User: The target is a phage tail assembly chaperone from Xanthobacteraceae, possibly just one domain of it.

Target sequence: MDFEAGGHQYVSSKMDAFTQFHVARKLAPVVAEVLPILSKGIDLEKGITEIEPVMQAIAKMEETDVNYVLFACLAVVRRVQKGGGSVPIWNENARRLQFDDIEMPQMLQIAAYVLKDNLTSFMGAVPSSLTVTAK

Starting design, an 86-residue minibinder: SDEPNEGETPFKFRFRPRMSVMFTAYLESLLEALEAGEYTAATRARIVARFDRAFVRFYDYHMANPGATDEELDAVAERLLREARQ

In silico complex, binder last:
């Protein structure tokens, strides 16, 4: 999946089935907060308040679950380079971002793209009625 | 999807269809409670606990039974879902 955030181009791959399972399980208790994010995405050009639903979901989750989901998302993302090719944005061993210009709102936006791609893919056609807050 | 994701073993790939069915049933249960005007903190917690137990039990079965057939996996997933919906 190709997407843009903060003036940079990114490509993401799909998680394996076990990672998708653990991510989905940890998001399950906050599904009502997460579904609008997956439907609409995060549009930071509309303002920083765009992250408020994400922050509400995070506030209801254990910190370790938030970190698991976030780091699993970052781990499948690469930044496209000017000369071609792409570089991972996440160092799993060091548990840190490879680029210091990725701020928290952009990091959450990146994670939302990855979650949308992965949850839609492995759940097949999620009924539109399950996205009741989506407009 | 019909094909393994990058680096995904056949063992992991065979897990996804059953996980997808179980997670969809879970989302349907939450939506039903919401539509019925019954989506309280207590009802949500009960639904979450029942389905999370089903998810974990299916995952443990899958990990313990690498030789299970698709029919065996489907049967276990269906039984666990039926129990979670009670």
């Amino acid at each position: 999946m190709d997407f843009e955030a903060g003036g940079h181009q990114y490509v993401s791959s799909k998680m394996d089935a076990f990672t998708q399972f653990h991510v989905a399980r940890k998001l399950a208790p906050v599904v009502a907060e997460v579904l609008p994010i997956l439907s609409k995405g995060i549009d930071l050009e509309k303002g920083i308040t765009e992250i408020e639903p994400v922050m509400q979901a995070i506030a209801k989750m254990e910190e370790t679950d938030v970190n698991y989901v976030l780091f699993a998302c970052l781990a499948v993302v690469r930044r496209v380079q000017k000369g071609g090719g792409s570089v991972p944005i996440w160092n799993e061993n060091a548990r840190r971002l490879q680029f210091d210009d990725i701020e928290m709102p952009q990091m959450l936006q990146i994670a939302a793209y990855v979650l949308k791609d992965n949850l839609t893919s492995f759940m097949g056609a999620v009924p539109s009625s399950l996205t009741v807050t989506a407009k | 999807s019909d094909e393994p994701n990058e680096g995904e073993t056949p063992f992991k790939f065979r897990f996804r269809p059953r996980m997808s069915v179980m997670f969809t049933a879970y989302l349907e249960s939450l939506l039903e409670a919401l539509e019925a005007g019954e989506y309280t903190a207590a009802t949500r917690a009960r639904i979450v606990a029942r389905f999370d137990r089903a998810f974990v039990r299916f995952y443990d079965y899958h990990m313990a039974n690498p030789g299970a057939t698709d029919e065996e996996l489907d049967a276990v997933a269906e039984r666990l879902l039926r129990e979670a919906r009670q």

Where is the site?

Model: It is a mostly helical, largely nonpolar surface spanning target D16 to L35 and S121 to L130, faced by two binder helices. Every structure and outcome here is computed, and none rests on binding measurements.

User: The first trial is R16Q+L31I. Binder R16 touches target A17 and F122 and hydrogen-bonds to Q20, while binder L31 touches target L130. I claim the variant binds better than the start. Do you agree?

Model: No, it is predicted to bind far worse, with no reliable placement on the target. Glutamine loses arginine's reach and charge, and isoleucine branches near the backbone, but either could be responsible.

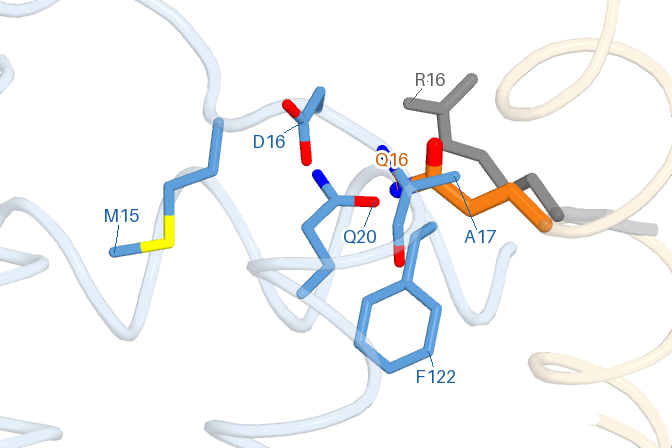
R16Q near target A17, Q20 and F122, overlaid on the earlier pose, with the old side chain gray, the new one orange and target residues blue. These views use one predicted model apiece and draw its polar contacts as dashes; the discussion ignores those that don't recur across predictions.

User: Binder E6 grazes target S13, and binder F15 rests on target A17, F18 and F21. What does E6S+F15L do to binding?

Model: It greatly impairs predicted binding, leaving the pose uncertain. Leucine offers less surface than an aromatic ring, though this pair cannot show whether that matters.

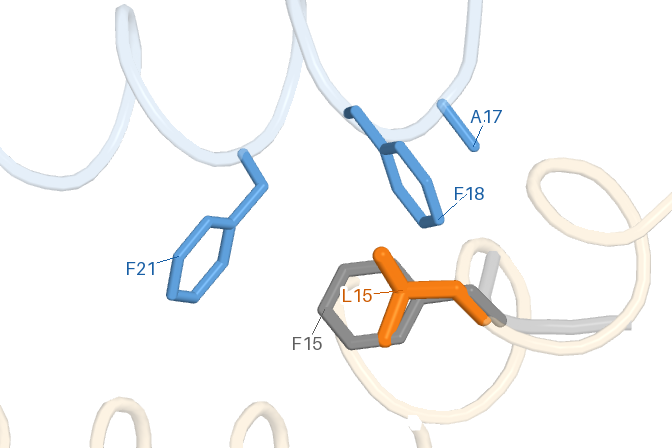
F15L near target A17, F18 and F21, overlaid on the earlier pose.

User: How does E6S alone, at that loop position skimming target S13, compare with the start?

Model: It is expected to underperform badly, again without a dependable pose. So faint a contact does not explain this. Since E6S suffices for the drop, the previous trial says little about F15L.

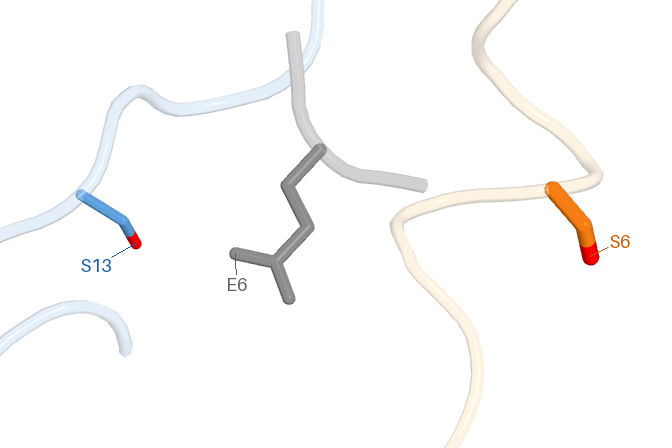
E6S near target S13, overlaid on the earlier pose.

User: Binder K12 touches target F18 and forms a salt bridge with D16. What does K12E do to the interaction?

Model: It tightens the predicted interaction, giving the best design so far. E12 still touches target F18, but puts a negative charge near D16. Farther along, binder F23 reaches target R25, and binder T24 hydrogen-bonds to the backbone of target M123. Perhaps a better-seated helix outweighs the repulsion.

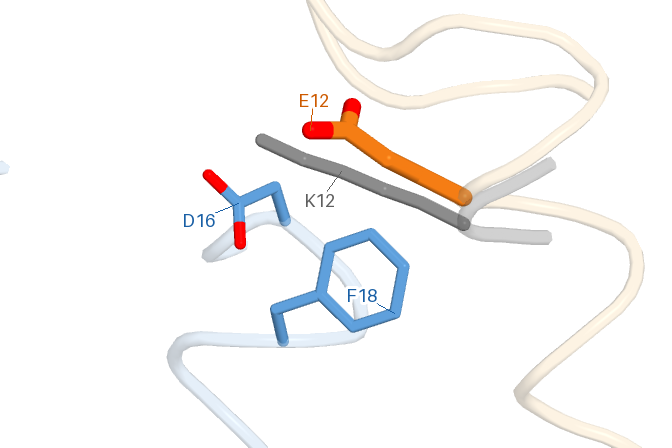
K12E beside target D16 and F18.

User: With K12E carried forward, next is T24V, at the residue bonding to target M123. Is this a better binder?

Model: No, the prediction is far worse. V24 only brushes target M123. Valine resembles threonine in shape but lacks its hydroxyl, so the lost hydrogen bond is the likely cause.

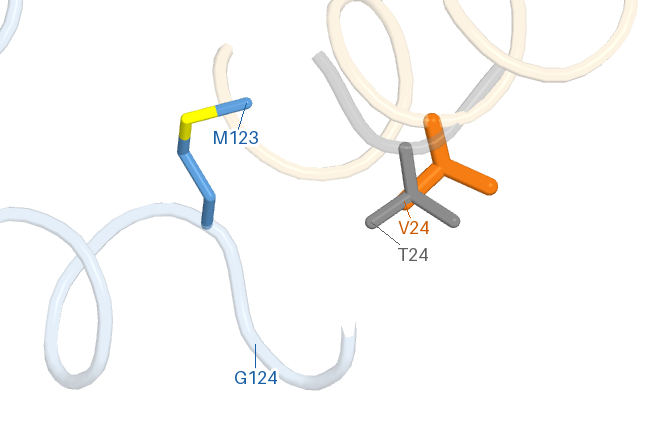
T24V beside target M123 and G124.

User: Binder F15 lies on target A17, F18 and F21, and binder F23 on target A24, R25, F122 and M123. Explain the effect of F15I+F23S.

Model: Predicted binding is severely impaired, and no trustworthy pose emerges. Removing both rings probably strips away nonpolar packing, though their shares cannot be separated.

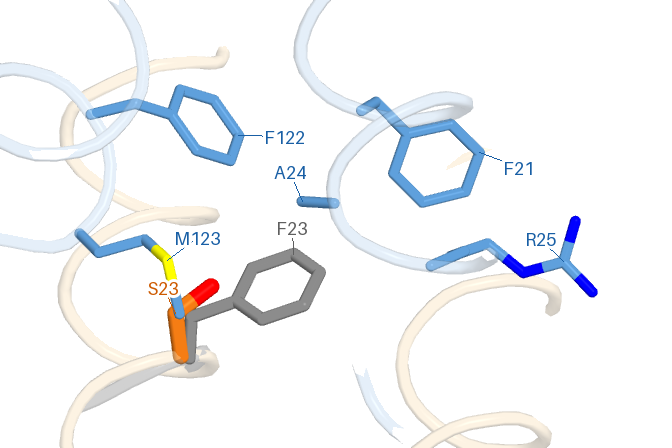
F23S near target F21, A24, R25, F122 and M123, overlaid on the earlier pose.

User: Evaluate F23Y+A25E. Binder F23 has those same partners, and binder A25 has no lasting target contact.

Model: It probably outperforms the best design so far, and takes its place. Y23 packs against target A24, A28, F122 and M123 and hydrogen-bonds to the A24 backbone, while binder Y26 gains target V31. A ring with a polar tip plausibly suits a nonpolar patch with accessible backbone. Binder E25 makes no steady contact, but could still contribute.

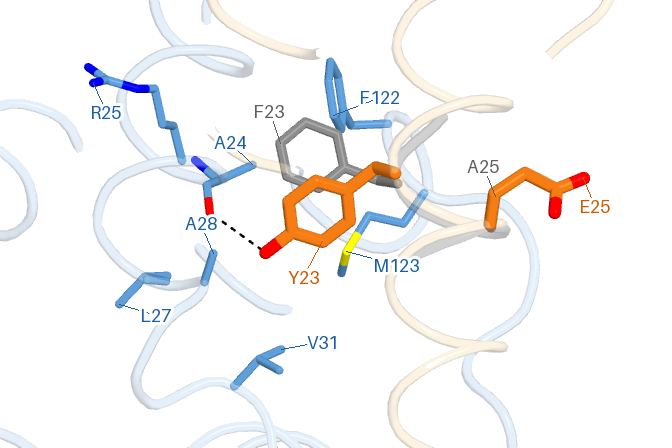
F23Y+A25E with target A24, A28, F122 and M123 among the residues shown.

User: Building on that, what does E12R+L30Y do? Binder E12 touches target A17 and F18 near D16, and binder L30 grazes target V31 and L130.

Model: It loosens the modelled interaction greatly. Yet R12 forms a salt bridge with target D16, Y30 packs against target V31 and A32, and binder N5 and E8 gain hydrogen bonds to the target backbone. These contacts do not account for the loss, and neither replacement is isolated.

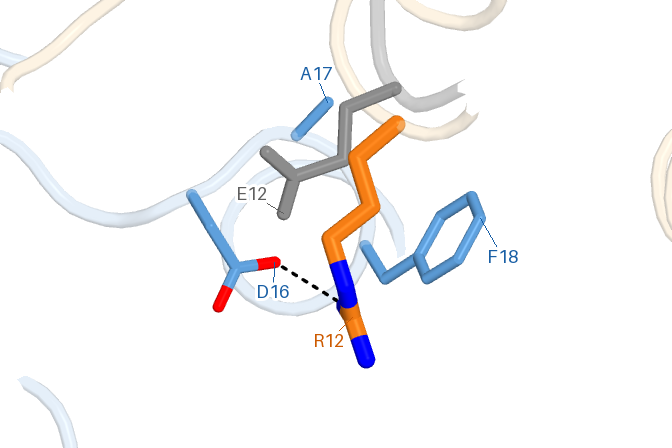
E12R beside target D16, A17 and F18.

User: Binder L34 just reaches target L130. Suppose I claim L34V binds better.

Model: I disagree, as it is predicted to be about equal. V34 touches target T133, and binder T24 loses its hydrogen bond to target M123. This edge position seems tolerant, and that bond may not be the whole explanation for T24V. L34 stays.

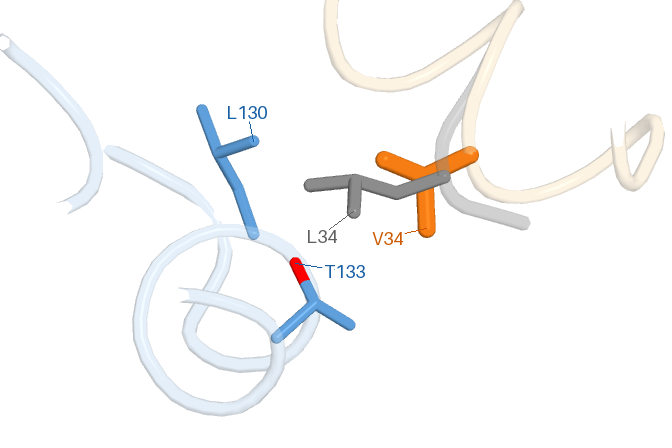
L34V beside target L130 and T133.

User: On the second helix, binder D52 forms a salt bridge with target R25, and binder Y59 contacts target F18, F21 and H22. How does D52Y+Y59F affect binding?

Model: It sharply impairs predicted binding, with no convincing pose. Trading a charge partner for a bulky ring is a plausible cause, but the missing hydroxyl at binder position 59 could also matter.

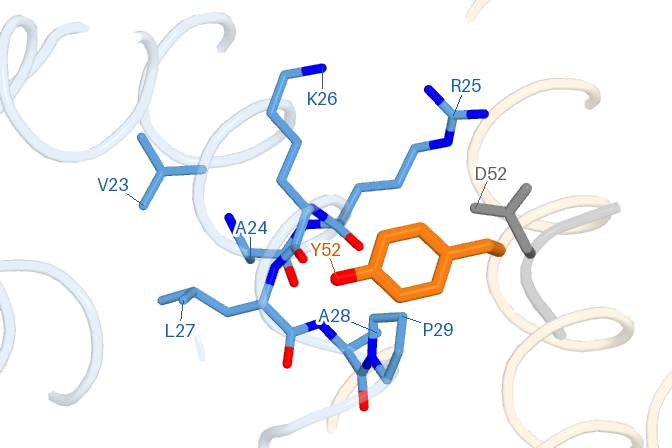
D52Y near target R25 and its neighbors, overlaid on the earlier pose.

User: Binder N5, in the opening loop, touches target K14. How does N5A compare with the best design so far?

Model: It probably underperforms. A5 still touches target K14, while binder R44 now lies near the similarly charged target K60. That repulsion might contribute, but its link to the replacement is unclear.

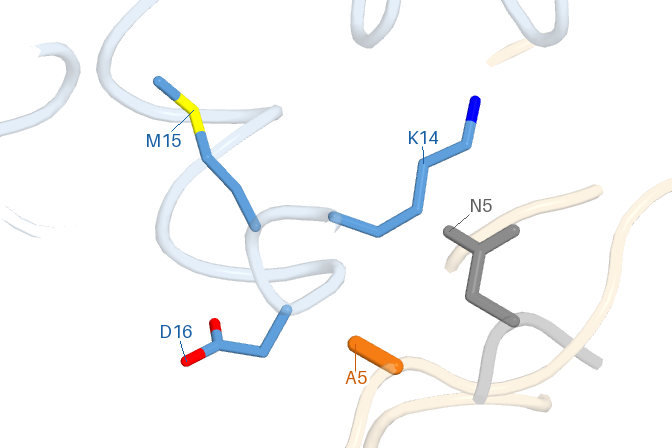
N5A near target K14, M15 and D16, with the old binder overlaid on the new pose.

User: What about E12K+Y26N? Binder E12 sits by target D16, A17 and F18. Binder Y26 packs against target A28 and V31 and hydrogen-bonds to the A28 backbone.

Model: The predicted interaction loosens. K12 restores the salt bridge to target D16, while N26 scarcely reaches target A28. Losing the ring may hurt, but lysine also trailed glutamate earlier, so both replacements are suspect.

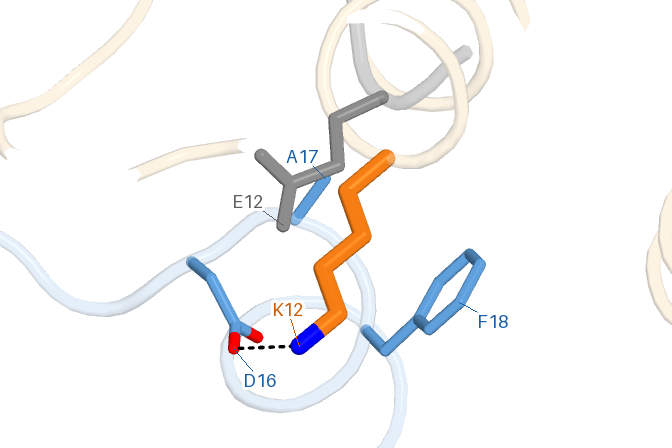
E12K beside target D16, A17 and F18.

User: Binder M19 nestles against target F21 and F122. Would you agree that M19R binds better?

Model: No, it is computed to bind far worse and has no settled pose. Flexible, nonpolar methionine suits those rings, whereas arginine would probably bury an unpaired charge.

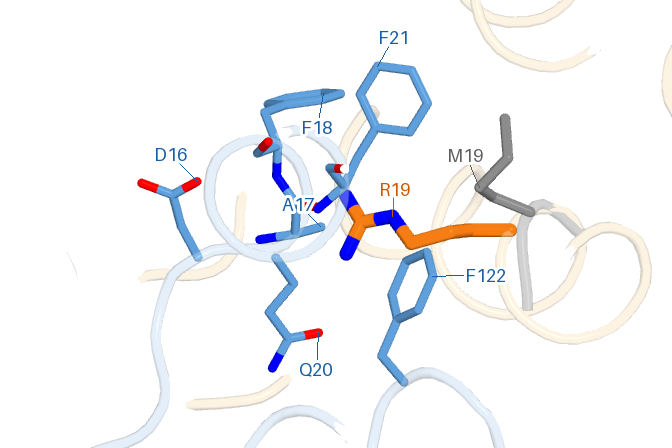
M19R near target Q20, F21 and F122, overlaid on the earlier pose.

User: Binder Y23 bonds to target A24 and touches A28, F122 and M123, while binder V48 rests on target P29. Explain what Y23D+V48I does.

Model: It strongly impairs predicted binding, and the binder adopts a different pose. D23 touches target A24 and forms a salt bridge with R25, which binder I48 only skims. A small acid is probably a poor substitute for the ring, though V48I may share the blame.

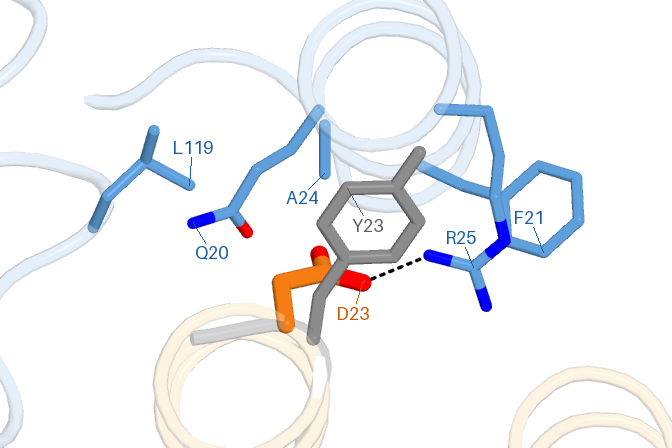
Y23D near target F21, A24 and R25, with the old binder overlaid on the new pose.

User: Binder R16 contacts target A17 and F122, and binder L31 now contacts target S129. How does R16Y+L31G fare?

Model: It likely falls far below the best design so far. Y16 hydrogen-bonds to target Q20 and the F122 backbone, but G31 makes only faint contact, and binder E12 and F15 both leave target F18. That lost packing, or glycine's tendency to destabilize helices, could be responsible.

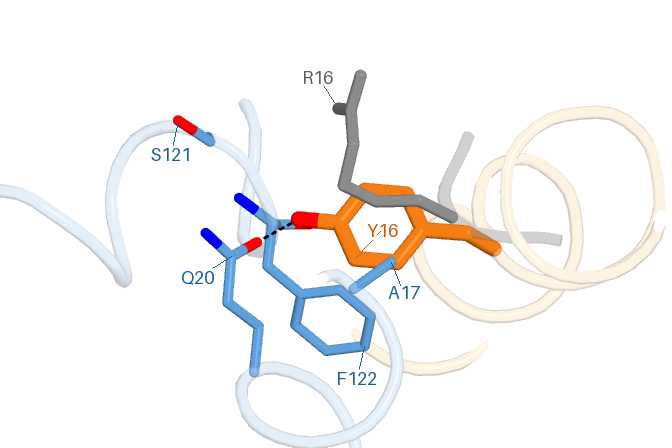
R16Y beside target A17, Q20, S121 and F122.

User: What does Y23I do, at the tyrosine spanning target A24, A28, F122 and M123?

Model: It loosens the predicted interaction greatly, and the pose shifts. I23 touches target F21, A24, R25 and F122, without the hydrogen bond or the reach to A28 and M123. Binder T24 also loses its bond to target M123. Nonpolar character alone seems insufficient, suggesting that the ring's shape matters.

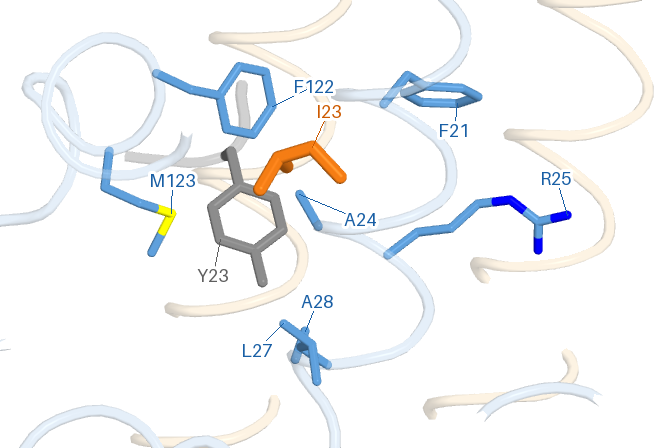
Y23I with target F21, A24, R25, F122 and M123 among the residues shown.

User: Binder Y26 bonds to the target A28 backbone and packs against A28 and V31, while binder L31 touches target S129. I claim Y26F+L31A binds better. Agree or disagree?

Model: I agree, it is predicted to bind better, and both replacements are kept. F26 retains the packing without the hydrogen bond. A31 meets target P127 and L130, and binder E35 hydrogen-bonds to target S129, although binder Y23 leaves target A28. Small, helix-friendly alanine may allow a closer fit, but neither replacement can be credited alone.

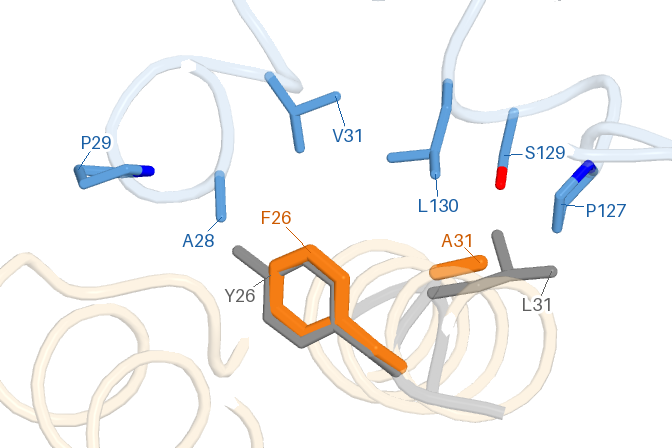
Y26F+L31A beside target A28, V31, P127, S129 and L130.

User: Which design is best overall?

Model: That last one, carrying K12E+F23Y+A25E+Y26F+L31A. It is predicted to bind far better than the start, with a confidently modelled interface.

Final sequence: SDEPNEGETPFEFRFRPRMSVMYTEFLESLAEALEAGEYTAATRARIVARFDRAFVRFYDYHMANPGATDEELDAVAERLLREARQ

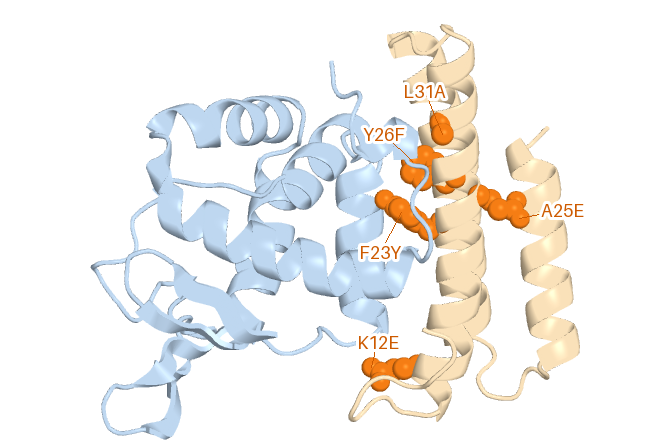
The final complex, with the target pale blue, the binder pale orange and side chains that differ from the start as orange spheres.

User: What does this target want from a binder?

Model: The predictions favor a nonpolar core with well-placed polar groups. Binder F15, M19, F55 and Y59 cover target F21, with F11, H62 and M63 helping to cover target F18, though of these only M19 is tested alone. They favor an aromatic ring at binder position 23, against target A24, F122 and M123, and threonine at 24, beside the M123 backbone. Glutamate beats lysine at binder position 12, despite target D16.

With less certainty, they favor keeping binder R16, a ring at 26 over target A28 and V31, alanine at 31 near target P127 and L130, and aspartate at 52 opposite target R25.

They argue against arginine at binder position 19, nonaromatic residues at 23, valine at 24, and treating the binder's N5 and E6 as dispensable. An added salt bridge or extra contacts do not by themselves mean better predicted binding.